Researcher: The target is a peptidylprolyl isomerase from Rhodosorus marinus.

Target sequence: MAEIRDASEVRKALKEADDDEYVDASGDGGVKIRRLRAPREDQAAFGNVETPYVEVHYEGFLEENGDLFDSSRASGYPFVVLLGKGKVIAGWEVALQVLRLSEMAEVLIRSDYGYGEEENDDIPAGSTLKFIIEVLDVRSTPKPVSVAPMTTDADAKRLDEIRKQREEAARQREEDRKAAEEAKKKAAEAAAARLANKGQKGGKGKNKKKK

Starting minibinder: SREEFREMMEYVAENIDRMDSEMLEKVIEEYGDLTGLPEQRFLQFLKILVEALRKGDEEAAERAKKHLRERYEKHR

Modelled complex:
């Protein structure tokens, strides 16, 4: 069992960290947190026995290449998480015990706190995950269902920015694929030219049996 | 399977008046693997869909259906 650092110790370290500094929340480097927006003072505790329901917006990226694999902002509905039931990856259990109401953070999750070596269509085995998590609410009981999405102007701007980034990445992948095809073609042409130079002693495969 | 997804969506739509937490839990037990969503997230969208249909909020209902369909298509 990974030894979990005391949450209040981690929160103190987050308060004192530089803007670009990660704090080890798990104690073994498996979950690292960088604060993006500080919580309000005197906010309720989070992810404990008394308030295990945490409502977040999140965006999930593959750390290796920056690909977005999930976003709650796209649906317009925050994700309501029940902690302590093993229903989310271990990295989220660790992070949400630390993060407070109104806090926003970047969370790096090593694969053993994430999906491990299990294959997933969107997440390769062994992937390190990066989440941007914003804590919107903490509760002791689930709240009534709201059918109205809550897409703010900031959410819309961020969704558009991510869409543009994905379009540019797709364009770059297509350019890379075409470049690889052209390189392969040139290599084949060079190999053919080299073979033509060596093949002055002609032995042609004629009269092959076809069965 | 596509048939299972359609079956699930039809069951929810046909039973919106009497759908309760127990019935939704059964839906999750039978169909929980269809979308690749964590169970809690899948349940959340089913609840949004039921409430939207009960209120006659067509826009909300279509958003919930679209999200579930997109996740199913991505996962299958």
């Amino acid at each position: 069992m990974a030894e979990i650092r005391d949450a209040s110790e981690v929160r103190k370290a987050l308060k004192e960290a530089d803007d670009d500094e990660y704090v080890d929340a798990s104690g073994d480097g498996g979950v690292k947190i960088r604060r993006l927006r500080a919580p309000r003072e005197d906010q309720a505790a989070f992810g404990n026995v008394e308030t295990p329901y945490v409502e977040v917006h999140y965006e999930g990226f593959l750390e290796e290449n920056g690909d977005l694999f999930d976003s709650s902002r796209a649906s317009g509905y925050p994700f309501v998480v029940l902690l302590g039931k093993g229903k989310v990856i271990a990295g989220w259990e660790v992070a949400l015990q630390v993060l407070r109401l109104s806090e926003m953070a970047e969370v790096l999750i090593r694969s053993d706190y994430g999906y491990g070596e299990e294959e997933n269509d969107d997440i390769p085995a062994g992937s390190t995950l990066k989440f941007i998590i914003e804590v919107l609410d903490v509760r002791s009981t689930p709240k009534p269902v709201s059918v109205a999405p809550m897409t703010t102007d900031a959410d819309a701007k961020r969704l558009d920015e991510i869409r543009k980034q994905r379009e540019e990445a797709a364009r770059q992948r297509e350019e890379d694929r075409k470049a690889a095809e052209e390189a392969k073609k040139k290599a084949a042409e060079a190999a053919a030219a080299r073979l033509a130079n060596k093949g002055q002693k002609g032995g042609k495969g004629k009269n092959k049996k076809k069965k | 399977s596509r048939e299972e997804f359609r079956e699930m969506m039809e069951y929810v739509a046909e039973n919106i008046d009497r759908m309760d937490s127990e019935m939704l839990e059964k839906v999750i037990e039978e169909y929980g693997d269809l979308t690749g969503l964590p169970e809690q997230r899948f349940l959340q969208f089913l609840k949004i869909l039921v409430e939207a249909l009960r209120k006659g909020d067509e826009e909300a209902a279509e958003r919930a259906k679209k999200h579930l369909r997109e996740r199913y298509e991505k996962h299958r």

Modeller: Every structure and every verdict on binding here comes from computation rather than experiment.

Researcher: What happens to the binder with Lys26→Glu, Arg41→Lys, Lys47→Gln and Lys55→Gln?

Modeller: It ranks about the same, so the starting design remains the template, our best so far. Arg41 hydrogen-bonds to the target's Ser75 and the backbone of Tyr77 and Pro78, whereas lysine engages Tyr58 and Asp70. Gln47 loosens the contact with target Val145, Gln55 reaches Val147, and position 26 stays off the interface. Gains and losses may cancel.

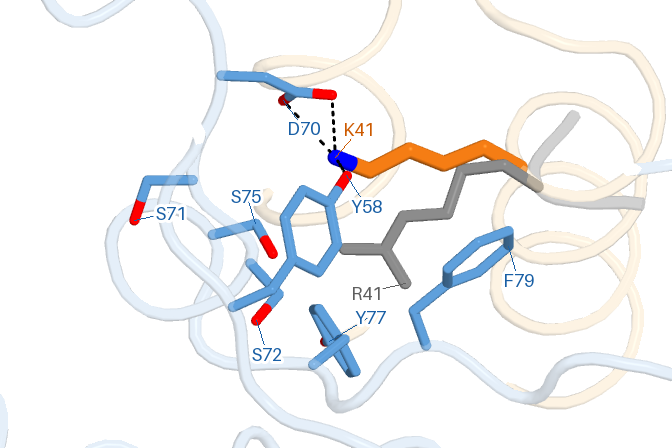
Arg41→Lys near target Tyr58, Asp70 and Ser75, with the old side chain gray, the new one orange and target residues blue. In every panel, a dashed line is a polar contact in that particular model; the text goes by what most predictions agree on, which may be fewer bonds.

Researcher: And Lys55→Glu alone?

Modeller: Predicted affinity is essentially unchanged, as is the template. Lysine has no lasting contact and glutamate only grazes target Val147, so charge here seems to matter little.

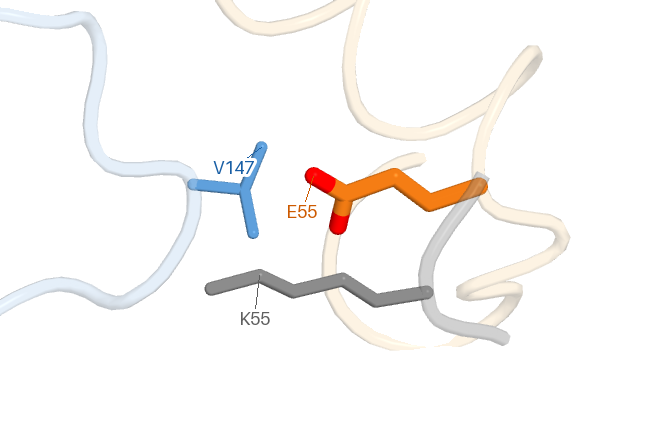
Lys55→Glu beside target Val147.

Researcher: How does Ala52→Ile fare?

Modeller: It ranks lower and is dropped. Ala52 rests against target Val147, and the mutant cannot be placed reliably on the target. A branched side chain may be too bulky for that spot.

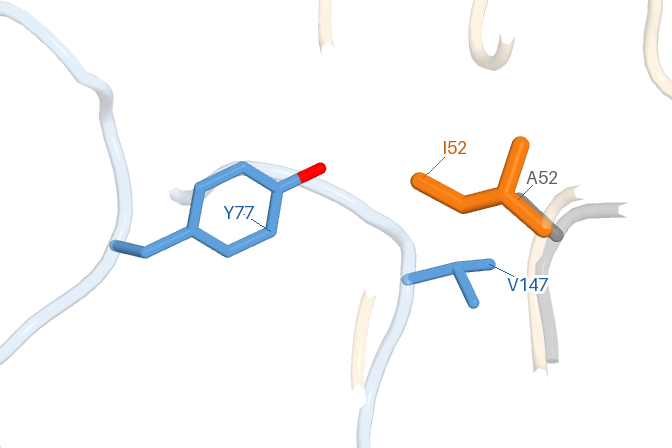
Ala52→Ile overlaid on the template's pose, near target Tyr77 and Val147.

Researcher: What about Ala64→Leu, in helix 4?

Modeller: That comes out ahead in the prediction and becomes the template. Alanine makes no steady contact, but leucine reaches target Tyr77, plausibly burying more of its ring. The binder's Gln44 also gains a hydrogen bond to the backbone of target Val80.

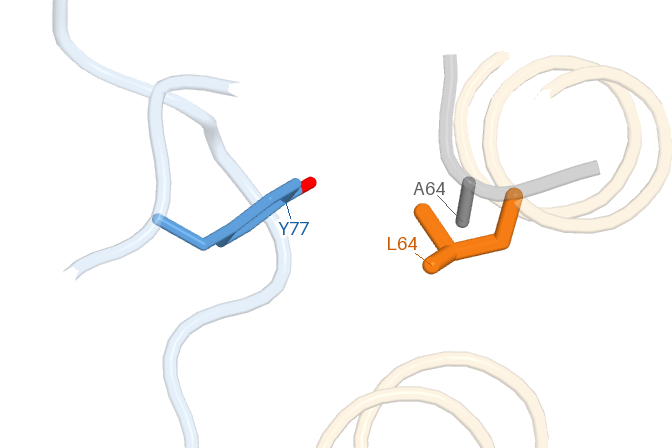
Ala64→Leu beside target Tyr77.

Researcher: Suppose we combine Arg41→Thr, Ile48→Tyr, His67→Lys and Arg71→Val.

Modeller: The calculation strongly disfavors that, so the template stays. The original residues supply hydrogen bonds around target Ser75, packing on Tyr77, Val145 and Val147, and a salt bridge to Asp70. The mutant has no dependable pose, and no single replacement can be blamed.

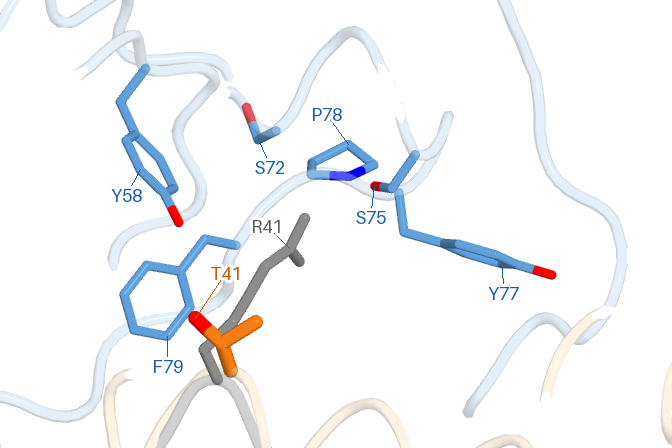
Arg41→Thr overlaid on the template's pose, near target Ser75, Tyr77, Pro78 and Phe79.

Researcher: And Gln40→Glu, Arg41→Lys and Gln44→Glu?

Modeller: Predicted affinity is much lower, and the mutant is discarded. In the template, the glutamines hydrogen-bond to the target backbone at Leu82, Pro78 and Val80. Glutamate cannot donate to backbone carbonyls, which might contribute, but Arg41 changes too and no clear binding mode emerges.

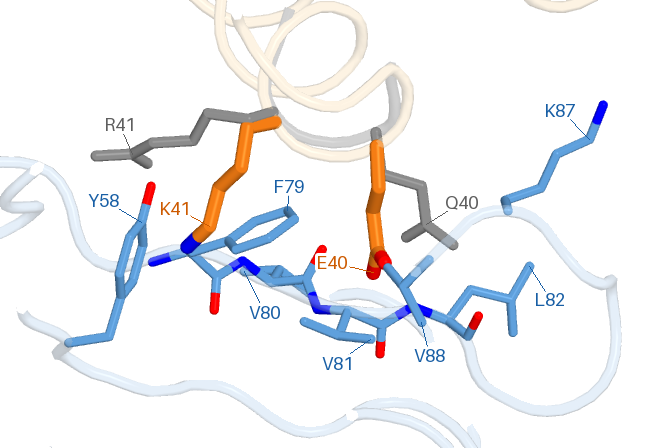
Arg41→Lys and Gln40→Glu overlaid on the template's pose, near target Phe79, Leu82 and Lys87.

Researcher: What does Ile48→Arg do?

Modeller: It ranks far lower and is not kept. Ile48 sits against the target's Tyr77, Val145 and Val147, while the mutant's placement is uncertain. In this template, that largely nonpolar patch may accommodate a long, charged side chain poorly.

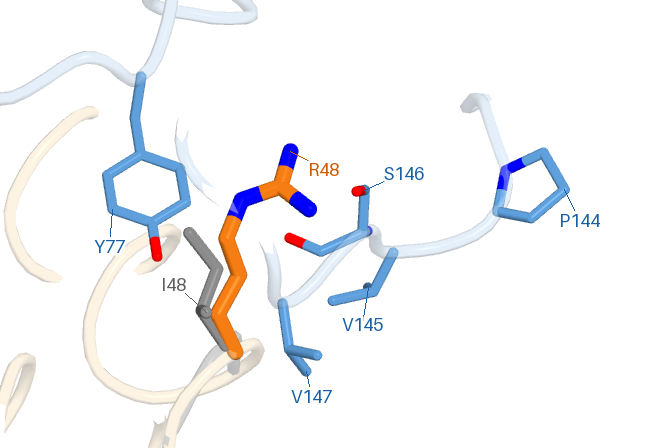
Ile48→Arg overlaid on the template's pose, near target Tyr77, Val145 and Val147.

Researcher: And Arg41→Lys by itself?

Modeller: It falls far behind in the prediction, so Arg41 stays. No trustworthy pose results. Lysine may be unable to reproduce arginine's spread of hydrogen bonds to target Ser75, Tyr77 and Pro78. Yet it was tolerated in the first mutant, so its surroundings appear to matter.

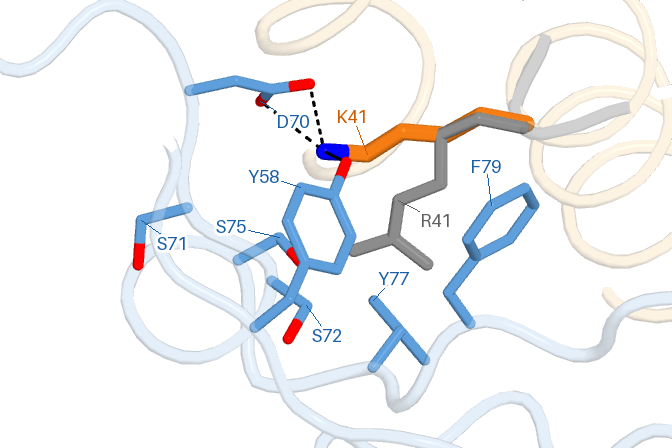
Arg41→Lys near target Asp70, Ser75, Tyr77 and Phe79.

Researcher: How about Phe45→Arg?

Modeller: This is computed to be unfavorable, and the template holds. Phenylalanine lies against target Ser75 and Tyr77, whereas arginine forms a salt bridge with Asp70. The binder shifts, losing hydrogen bonds from its Gln40 and Arg41. The new charge pairing apparently fails to repay those losses.

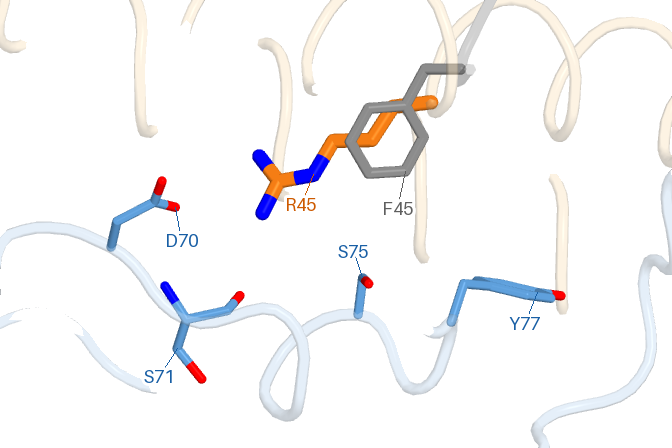
Phe45→Arg near target Asp70, Ser75 and Tyr77.

Researcher: What of Glu39→Leu, Gln40→Lys, Glu51→Asp and Arg63→Leu?

Modeller: The mutant ranks much lower and is set aside. In the template, Glu39 and Gln40 lie near target Lys87, Glu51 touches Val145 and Val147, and Arg63 hydrogen-bonds to the Val147 backbone. Removing an acid and adding a lysine near Lys87 could cause repulsion, but without a reliable pose that is a guess.

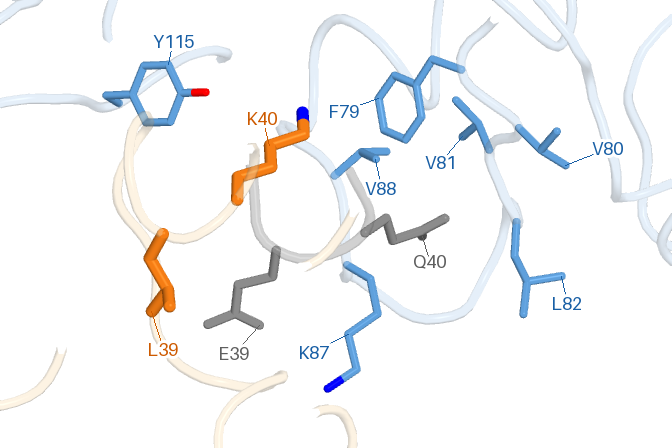
Gln40→Lys and Glu39→Leu overlaid on the template's pose, near target Phe79, Leu82 and Lys87.

Researcher: And Leu37→Ile, Pro38→Gln and Ile48→Arg together?

Modeller: Predicted affinity is higher, making this the template. The binder shifts position. Where Leu37 only brushed target Asp70, Ile37 nestles among Tyr58, Phe79, Val88, Ile89, Trp92 and Phe131, a hydrophobic pocket. Gln38, like the proline, makes only glancing contacts. Arg48 keeps packing on target Tyr77 and Val145 and adds hydrogen bonds to the backbone of Pro78 and Ser146. Since Ile48→Arg alone was strongly disfavored, it probably depends on its companions and the new pose.

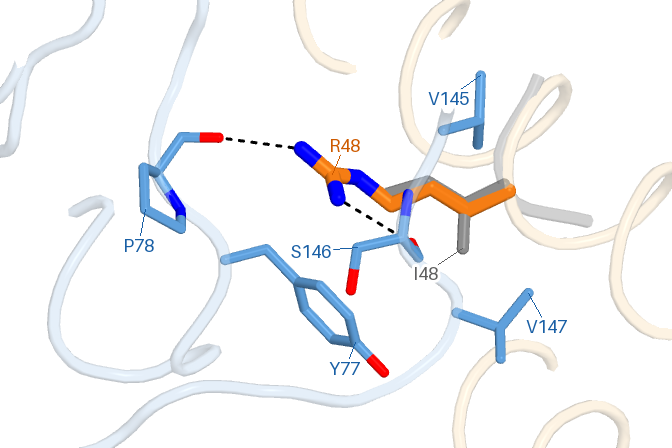
Ile48→Arg near target Tyr77, Pro78, Val145 and Ser146.

Researcher: What happens with Phe45→Tyr?

Modeller: The calculation disfavors it, so Phe45 stays. Tyrosine still lies against target Ser75 and Tyr77 and even adds a hydrogen bond to Ser75. The contacts do not explain the drop, though stripping water from the hydroxyl may carry a cost.

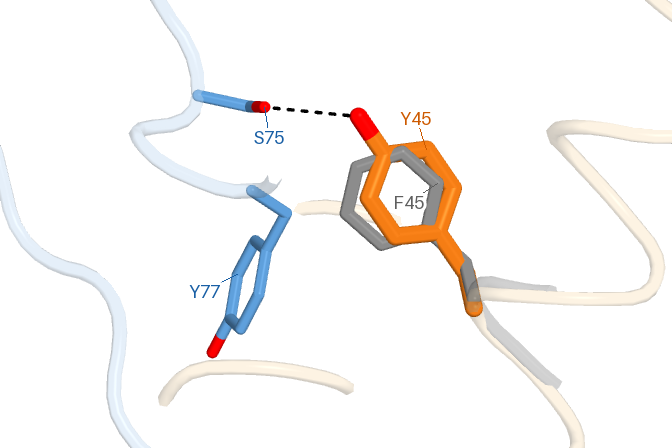
Phe45→Tyr beside target Ser75 and Tyr77.

Researcher: Consider Arg2→His, Gln38→Ala, Gln40→Asp and Ala60→Glu.

Modeller: That comes out well behind in the prediction and is not carried forward. In the template, Arg2 touches target Tyr115 and Glu118, Gln38 skims Asp70, Gln40 rests on Phe79 and Lys87, and Ala60 meets Val147. Acids beside nonpolar Phe79 and Val147 may be costly, but the mutant's pose is too uncertain to tell.

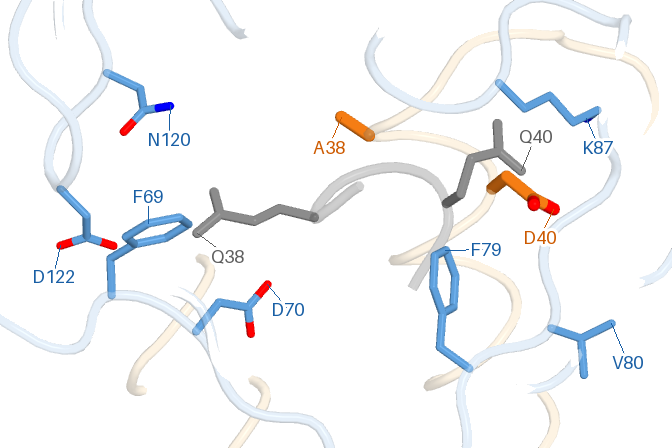
Gln40→Asp and Gln38→Ala near target Asp70, Phe79 and Lys87.

Researcher: And Arg41→Lys, Arg63→Tyr, His67→Leu and Arg71→Met?

Modeller: This ranks far higher and becomes the template. Tyr63 keeps the arginine's contact with target Pro149, lies against Ser75 and Tyr77, and hydrogen-bonds to the Ser75 backbone. Leu67 extends the histidine's Ser75 contact to Tyr77. Met71 gives up a salt bridge to target Asp70, while Lys41 retains its own but loses arginine's hydrogen bonds to Tyr58 and Ser75. Fuller burial of Tyr77 may explain the gain, though no replacement is isolated. Lysine is perhaps tolerated because Arg41 had already left the target's Tyr77 and Pro78 backbone when the pose shifted.

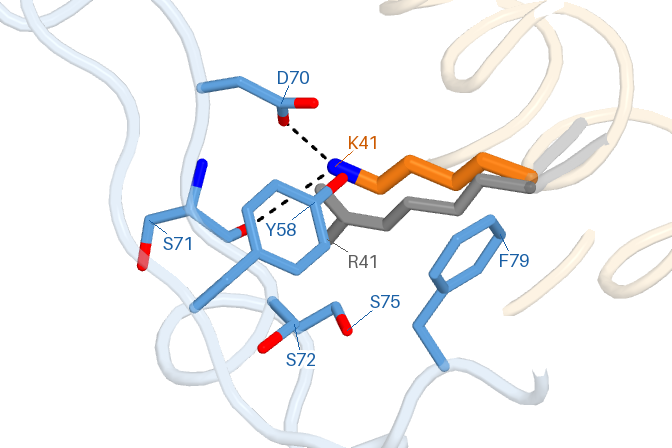
Arg41→Lys near target Asp70, Ser71 and Phe79.

Researcher: What about Leu34→Met, Lys41→Asn, Lys47→Asn and Leu64→Phe?

Modeller: It is computed to be very unfavorable, leaving the template in place. Asn41 still touches target Phe79 but loses the Asp70 salt bridge and the Ser71 backbone hydrogen bond, a plausible cause among several. Asn47 loses a faint contact with target Val145, while Met34 and Phe64 meet Lys87 and Tyr77 much as the leucines did.

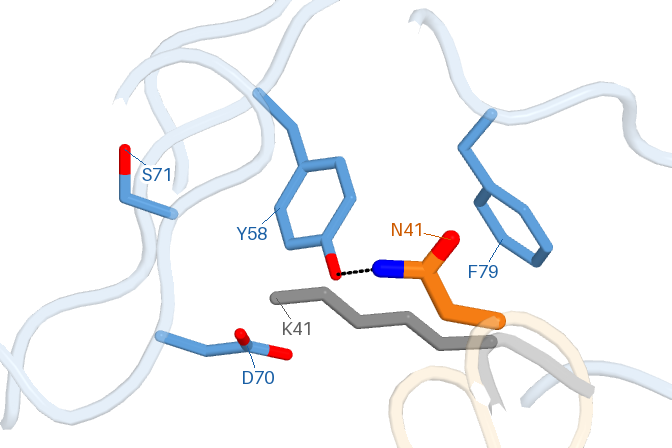
Lys41→Asn near target Asp70, Ser71 and Phe79.

Researcher: Which design is best overall?

Modeller: The one carrying Leu37→Ile, Pro38→Gln, Arg41→Lys, Ile48→Arg, Arg63→Tyr, Ala64→Leu, His67→Leu and Arg71→Met. It ranks far above the start, and its interface is predicted with confidence.

Its sequence: SREEFREMMEYVAENIDRMDSEMLEKVIEEYGDLTGIQEQKFLQFLKRLVEALRKGDEEAAEYLKKLLREMYEKHR

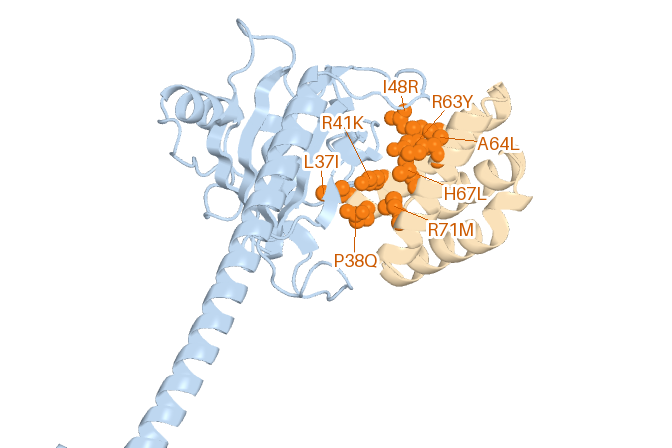
The final complex, with the target pale blue, the binder pale orange and side chains that differ from the start as orange spheres.

Researcher: So what does this target want from a binder?

Modeller: The predictions favor hydrophobic coverage of two areas. Binder Ile37 occupies the pocket around target Phe79 and Trp92, while Phe45, Tyr63, Leu64 and Leu67 surround target Tyr77. Polar contacts accompany them: a long, positive side chain at binder position 41 pairs with target Asp70, and Gln44 and Arg48 hydrogen-bond to the target backbone. The favored designs also keep Gln40 against target Phe79, and small alanines at 52 and 60 against Val147.

The calculations argue against bulk at binder position 52 and against arginine or tyrosine at 45. Short residues at 41 and charges at 40 or 44 look risky too, though they appear only in combinations. Lys41 and Arg48 are favored only alongside other replacements, so avoid introducing either alone.